Target, a universal stress protein: MSYQNILVPVDGSDISFSALKHAASIAKALGSKVTAISVVADDPFAAADFYYSPDMLKEYIKEAVKSAEEALEKAKKIAEEAGVQIETQVVRNAVSAETVTQTADSLKTDLIVMGSHGRKGFQKFFLGSFAQDVLGQTQIPVLIVKQ

Starting design, a 69-residue minibinder: LPEEILMQFEGRGRYLVFVKRGDNYIIRILDITGPDPKLLVYLQAPPTDKSLRNAKVLFEVLKEEIIAQ

Backbone model:
Amino acid sequence: MSYQNILVPVDGSDISFSALKHAASIAKALGSKVTAISVVADDPFAAADFYYSPDMLKEYIKEAVKSAEEALEKAKKIAEEAGVQIETQVVRNAVSAETVTQTADSLKTDLIVMGSHGRKGFQKFFLGSFAQDVLGQTQIPVLIVKQ
Amino acid sequence: LPEEILMQFEGRGRYLVFVKRGDNYIIRILDITGPDPKLLVYLQAPPTDKSLRNAKVLFEVLKEEIIAQ
Repeated sequence: MSYQNILVPVDGSDISFSALKHAASIAKALGSKVTAISVVADDPFAAADFYYSPDMLKEYIKEAVKSAEEALEKAKKIAEEAGVQIETQVVRNAVSAETVTQTADSLKTDLIVMGSHGRKGFQKFFLGSFAQDVLGQTQIPVLIVKQ
Repeated sequence: LPEEILMQFEGRGRYLVFVKRGDNYIIRILDITGPDPKLLVYLQAPPTDKSLRNAKVLFEVLKEEIIAQ
């Protein structure tokens, strides 16, 4: 059986949607299940060296979850236009390669499809080294989309 | 590391190659329309019989996508 369970990390960047489009095309050809995930940290300021209030954290998380849900809804629409129904999931965990590989294991993923880089700015932890970290942390095949 | 070419295809300005390199199966799609080839897609998979079978299937899917463009 060829690639039954495909995982696609989506962060709202164009390259992550290109990766999703590739995954949908593969899934259509092979009859695969596709799950798109968007990771939202429980404490996005954990590495920051500044003080913040509980209300600032709650509002930031609320907006981060909203943005993740919007990105996943766009991913679902892109896949539907390609003739593929996908599952979507917001994952509340550290923004890291470990979160991706742990989620892949829990979903019985046999192919990870992802962009070579992520969004810039506050979410710069999704920079290009992220794909390299995923490659180094899993035995699951990884397909990386660069354009 | 030396690469053993297992499958390859050139068409529509793309070069699709499936190789074994050390401990990995690798598929690349390169854009070869310009003077410097550009990497478009990169697969890395562990050196297992399952990965070999799956990579052969993926290679054919990618080849058909290139032909259809």

The site has two adjoining parts. The binder's fourth strand pairs with the target's C-terminal strand, with backbone hydrogen bonds from binder Leu40, Tyr42 and Gln44 to target Lys146, Ile144 and Val142. Alongside it, the binder's helix lays Asn54, Val57, Leu58 and Val61 across a mostly nonpolar patch formed by target Ser2, Tyr3, Ile26, Ala29 and Leu30, while binder Glu65 reaches target Ser25.

All structures and binding effects here are computed, and none has been checked by experiment. Each mutant is built on, and compared with, the best design so far, which I call the template.

## Ala45Glu

Ala45Glu is expected to hurt binding. Binder Ala45 rests against target Pro141. Glutamate keeps that contact and adds a hydrogen bond to target Tyr3, while binder Glu65 gains contacts with target His22 and Ser25. The cost of bringing a charge into a snug spot may outweigh these additions.

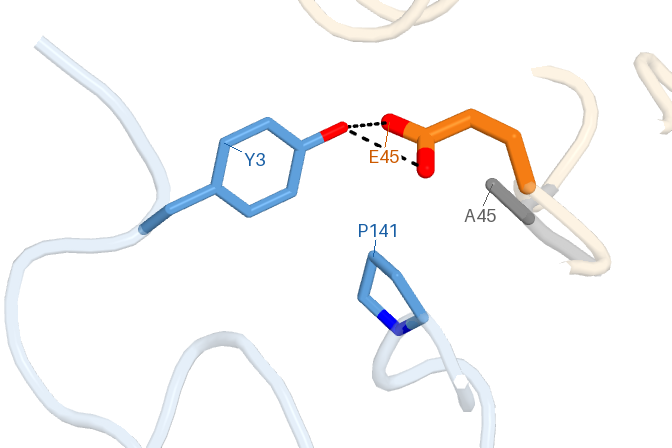
Ala45Glu beside target Tyr3 and Pro141, with the old side chain in gray, the new one in orange and target residues in blue. Throughout, dashed lines are the polar contacts of just the one model drawn; a bond that most other predictions lack is treated as absent in the text.

## Val61Arg

With Val61Arg, predicted affinity decreases sharply. The valine sits against target Ala29 and Leu30, whereas the mutant cannot be placed reliably on the target. A long, charged side chain is probably a poor match for this hydrophobic surface.

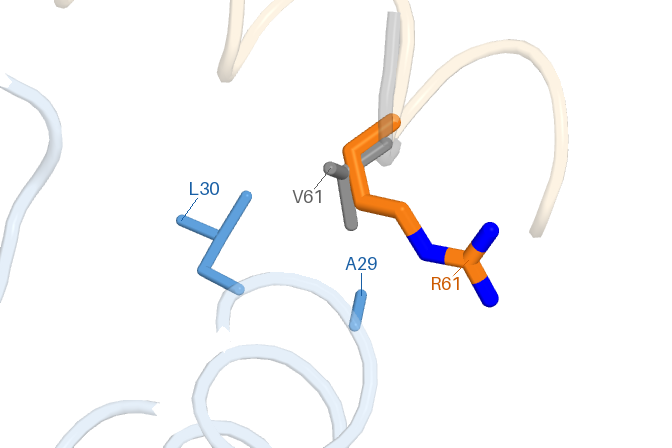
Val61Arg with target Ala29 and Leu30.

## Ala45Gln

Ala45Gln ranks far worse than the template. Like glutamate, glutamine touches target Pro141 and hydrogen-bonds to target Tyr3. Since it is neutral, charge cannot explain both losses. More likely, the position has little tolerance for a longer polar side chain, even one that finds a partner.

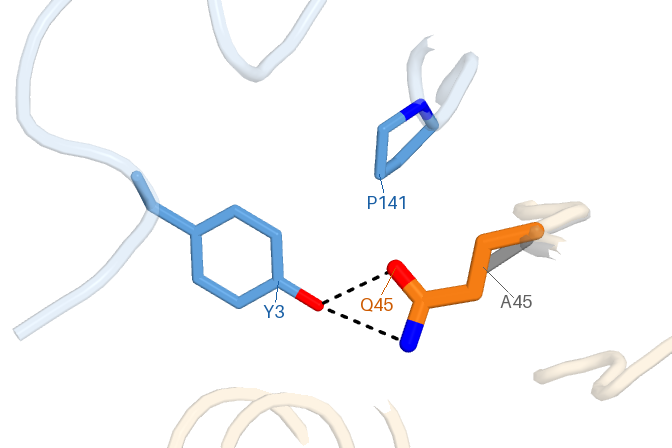
Ala45Gln next to target Tyr3 and Pro141.

## Leu40Trp

The Leu40Trp mutant is predicted to bind much more weakly. Tryptophan retains both the backbone bond to target Lys146 and the contact with target Gln147, but binder Val57 comes away from target Leu30. The bulky ring may shift how the binder sits, though the local contacts show no problem.

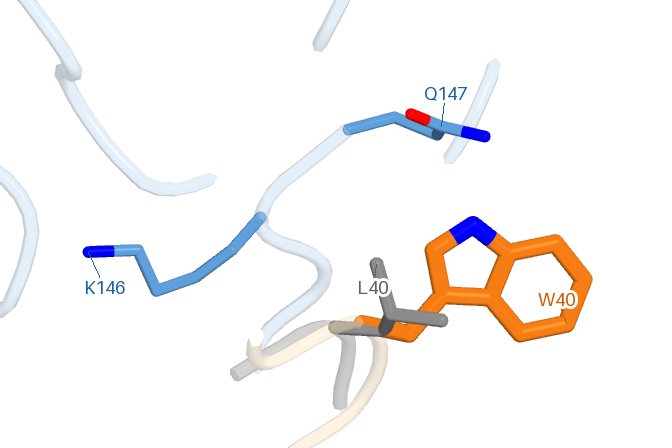
Leu40Trp alongside target Lys146 and Gln147.

## Leu58Lys

Leu58Lys is expected to hurt badly. Leucine nestles against target Tyr3 and Ile26, and with lysine there is no trustworthy bound arrangement to inspect. Burying an amino group between these residues would presumably strip its water with little compensation.

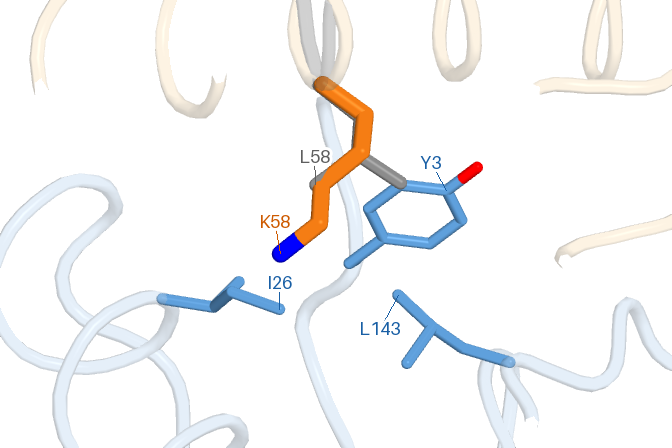
Leu58Lys laid onto the template's pose, with target Tyr3, Ile26 and Leu143.

## Leu58Glu

Leu58Glu also brings a large decrease in predicted affinity. Glutamate still reaches target Tyr3 and Ile26, so simply touching them is not enough. With both charges faring poorly, the reasonable inference is that this position needs a hydrophobic side chain.

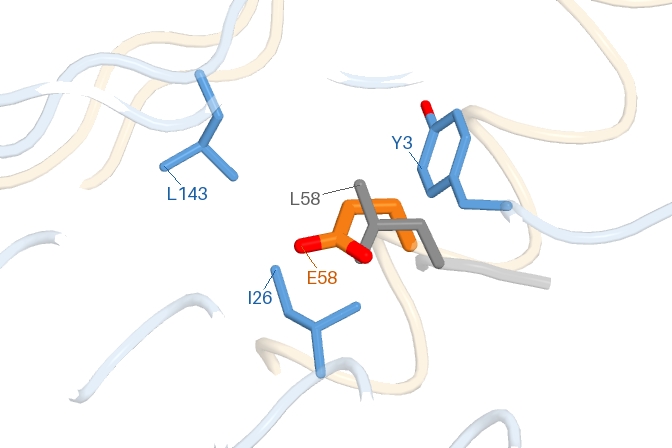
Leu58Glu among target Tyr3, Ile26 and Leu143.

## Glu65Asp

Glu65Asp is expected to help, and this mutant becomes the template. The shorter acid keeps the hydrogen bond to target Ser25. Elsewhere, binder Leu30 and Leu39 now meet target Phe125, and binder Tyr42 meets target Leu127. Making the same bond with a shorter reach may let the binder settle differently.

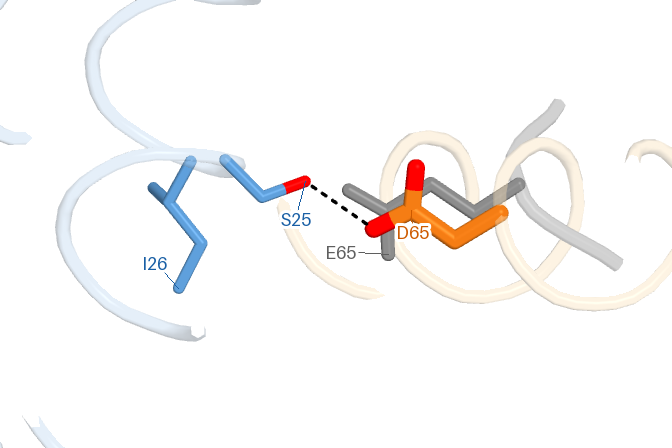
Glu65Asp near target Ser25 and Ile26.

## Leu43Val

Predicted affinity increases with Leu43Val, which is carried forward alongside Asp65. In the template, leucine touches target Pro141 and Leu143, while valine touches only Leu143. Binder Asn54 gains a backbone hydrogen bond to target Tyr3, although binder Tyr42 and Pro46 lose their packing against target Ile144 and Pro141, respectively. Valine suits strands, and its smaller size may let the helix approach the target's N-terminus.

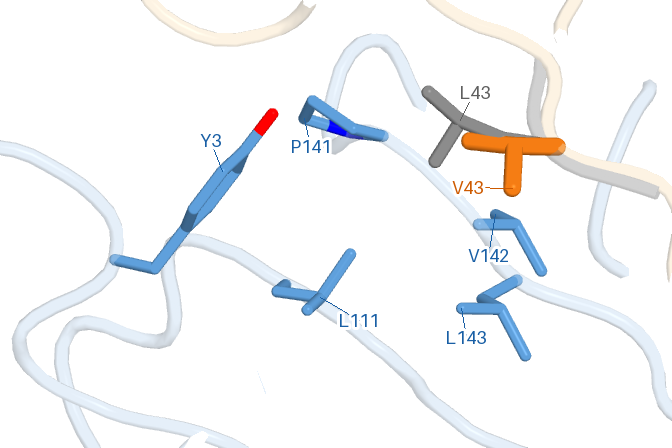
Leu43Val with target Tyr3, Leu111, Pro141, Val142 and Leu143.

## Asp65Met

Asp65Met leaves predicted affinity about the same, so the template keeps aspartate. Methionine trades the hydrogen bond to target Ser25 for packing against the same residue, and binder Val57 loses touch with target Leu30. That hydrogen bond appears to be replaceable.

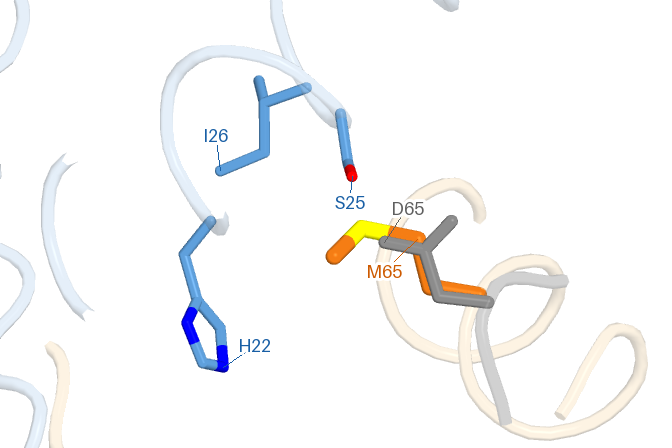
Asp65Met facing target His22, Ser25 and Ile26.

## Gln44Ile

Gln44Ile ranks far worse. Glutamine lies against target Leu135 while its backbone pairs with target Val142, but the mutant yields no dependable model of the complex. Isoleucine normally suits strands, so the cause is uncertain. Branching close to the backbone might crowd this particular pairing.

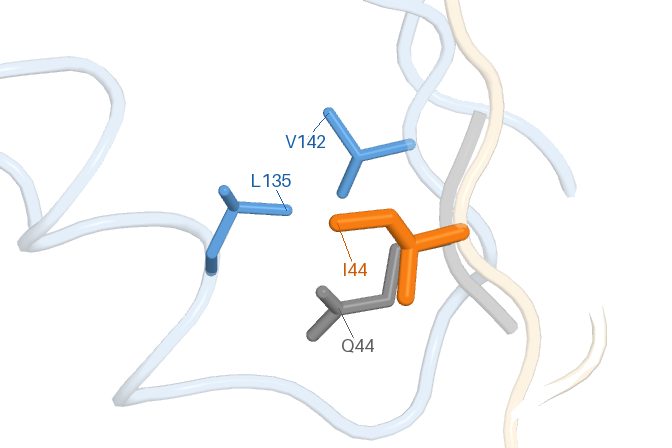
Gln44Ile beside target Leu135 and Val142.

## Ser51Asn + Asp65Met

The Ser51Asn + Asp65Met mutant is predicted to bind more tightly and becomes the template, with Val43 retained. Ser51 has no steady partner, and asparagine only grazes target Gln139 and Pro141. Met65 again rests against target Ser25. Binder Ala55 gains a backbone hydrogen bond to target Tyr3, while binder Val57 leaves target Leu30. Because Asp65Met alone is neutral, the gain seems to need Asn51, either by itself or together with the methionine.

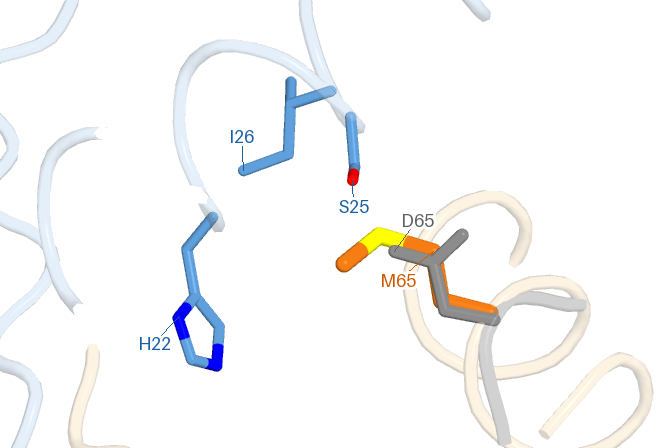
The Asp65Met replacement with target His22, Ser25 and Ile26.

## Pro46Thr

Pro46Thr ranks level with the template and is not kept. This binder loop residue goes from packing against target Gln139 to hydrogen-bonding with it, apparently an even exchange.

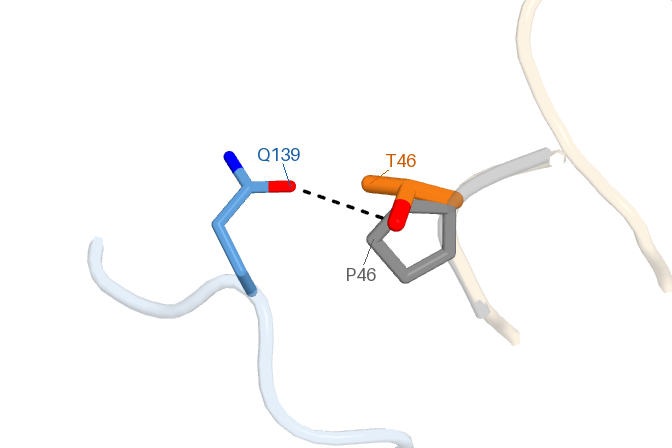
Pro46Thr next to target Gln139.

## Pro37Val

Pro37Val makes no appreciable difference to predicted binding, and proline stays. Neither residue holds a steady contact with the target from this loop, which fits the outcome.

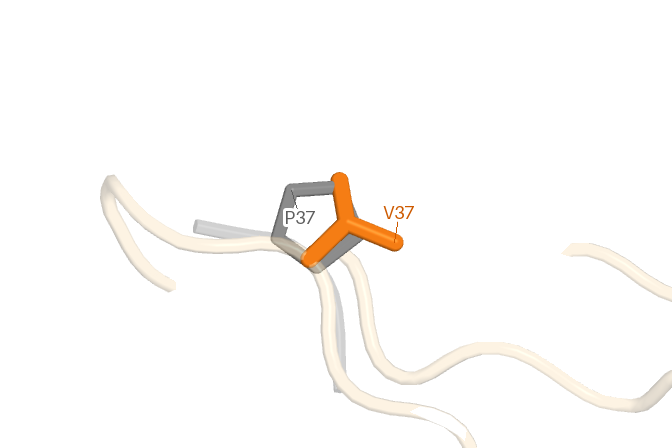
Pro37Val, with no target residue near enough to draw.

## Asn54Val + Val57Ser

Together, Asn54Val + Val57Ser are expected to hurt. Val54 keeps the contacts with target Tyr3 and reaches target Pro141, but gives up asparagine's hydrogen bond and packing with target Ser2. Ser57 also leaves Ser2 and only brushes target Leu30, and binder Ala55 loses its bond to Tyr3.

Binder Lys50 gains a salt bridge to target Asp110, and binder Asn51 engages target Gln139 and Pro141 more fully, without making up the difference. A looser hold on the target's N-terminus is a plausible cause, but neither replacement can be singled out.

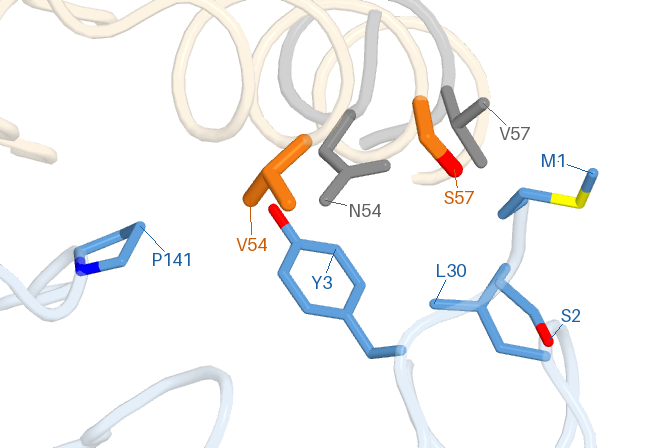
Asn54Val + Val57Ser with target Met1, Ser2, Tyr3, Leu30 and Pro141.

## Lys38Leu

Predicted affinity is essentially unchanged by Lys38Leu, so the template stands. Although the position belongs to the binder's pairing strand, neither lysine nor leucine consistently touches the target.

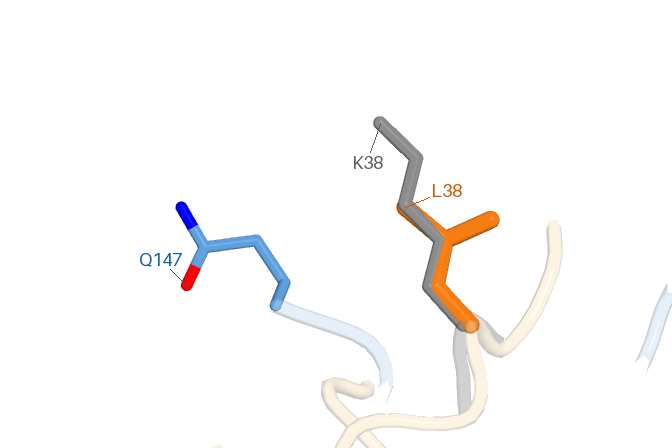
Lys38Leu shown with target Gln147.

## Asn51Phe

Asn51Phe ranks worse. The ring packs against target Pro141, which asparagine only skims, but contacts disappear along the helix: binder Ala55 with target Tyr3, binder Val57 with target Ser2, and binder Leu58 with target Ile26. The added bulk may prop the helix away from its patch.

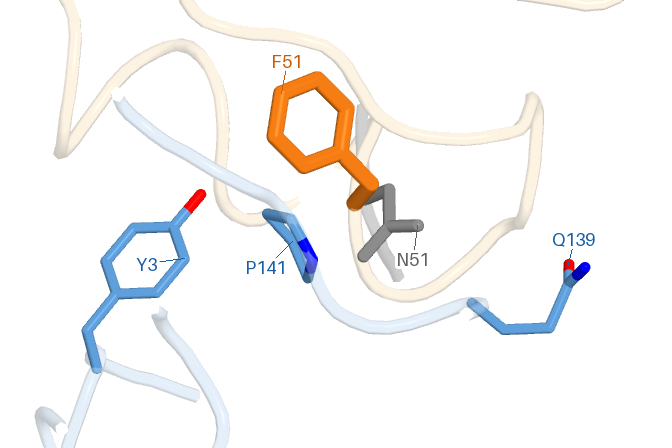
Asn51Phe near target Tyr3, Gln139 and Pro141.

## Leu40Ile

Leu40Ile is expected neither to help nor to hurt, and leucine remains. Isoleucine preserves the backbone bond to target Lys146 and drops the contact with target Gln147, suggesting that this side-chain contact contributes little.

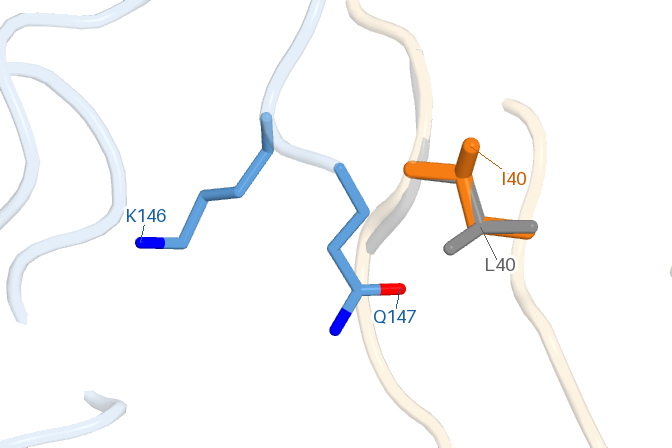
Leu40Ile beside target Lys146 and Gln147.

## Lys38Leu + Leu40Phe

With Lys38Leu + Leu40Phe, the binder is predicted to bind far more weakly. Leu38 now just reaches target Gln147, and Phe40 keeps leucine's contacts with target Lys146 and Gln147, so the contacts do not explain the drop. Lys38Leu alone is neutral, which points to phenylalanine or the combination. The tryptophan result also suggests that aromatic rings fit poorly at position 40.

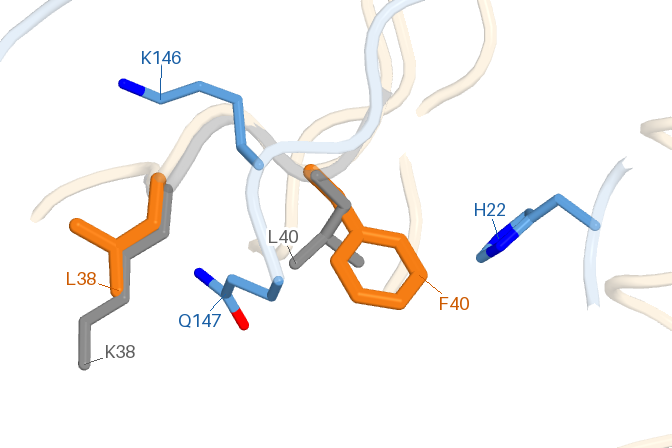
Lys38Leu + Leu40Phe with target His22, Lys146 and Gln147.

## Val61Tyr

Val61Tyr decreases predicted affinity steeply. In the template, valine fits against target Ile26, Ala29 and Leu30. Tyrosine exchanges Leu30 for target Ser25 and hydrogen-bonds to the Ile26 backbone. Binder Met65 moves from Ser25 to target His22, binder Leu58 loses Ile26, and binder Ala55 loses its bond to target Tyr3. Although binder Tyr42 regains packing with target Ile144, the ring at position 61 seems to displace its neighbors on the helix.

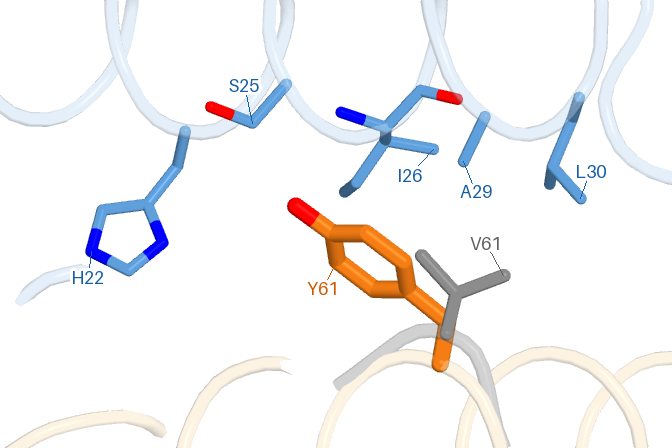
Val61Tyr among target His22, Ser25, Ile26, Ala29 and Leu30.

## What the predictions favor

The best design overall carries Leu43Val + Ser51Asn + Glu65Met relative to the start. It ranks far better than the starting design, and its interface is predicted with confidence.

Final sequence: LPEEILMQFEGRGRYLVFVKRGDNYIIRILDITGPDPKLLVYVQAPPTDKNLRNAKVLFEVLKEMIIAQ

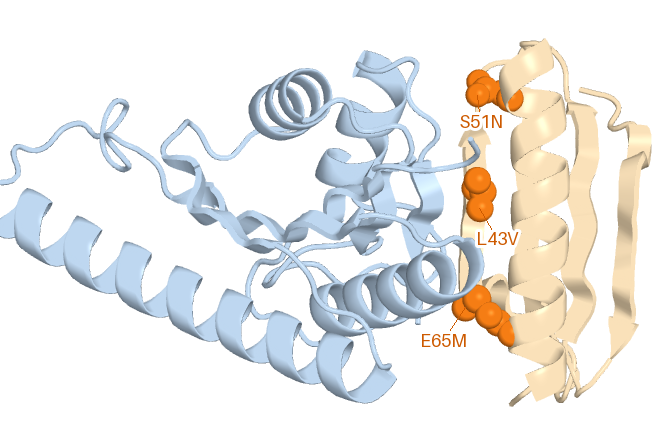
The final complex, with the target in pale blue, the binder in pale orange and side chains that differ from the start as orange spheres.

The predictions favor a binder strand that pairs through the backbone of residues 40, 42 and 44 with target Lys146, Ile144 and Val142. Along that strand they prefer leucine or isoleucine to an aromatic ring at 40, valine to leucine at 43 against target Leu143, and glutamine to isoleucine at 44. At 45, beside target Pro141, alanine does better than the longer polar residues tried.

On the binder helix, they favor hydrophobic Leu58 against target Tyr3 and Ile26, and compact Val61 against target Ile26, Ala29 and Leu30. Binder Asn54 and Val57 are best kept as a pair at the target's N-terminus. Position 65 accepts aspartate or methionine next to target Ser25, with the best ranking coming from Met65 together with Asn51. Binder positions 37, 38 and 46 tolerate the single replacements tried.

The models argue against charge at binder positions 58 and 61 and against large rings at 40, 51 and 61. They also give little reason to chase an extra hydrogen bond or salt bridge at the expense of the existing fit, since several mutants gain one and still rank worse.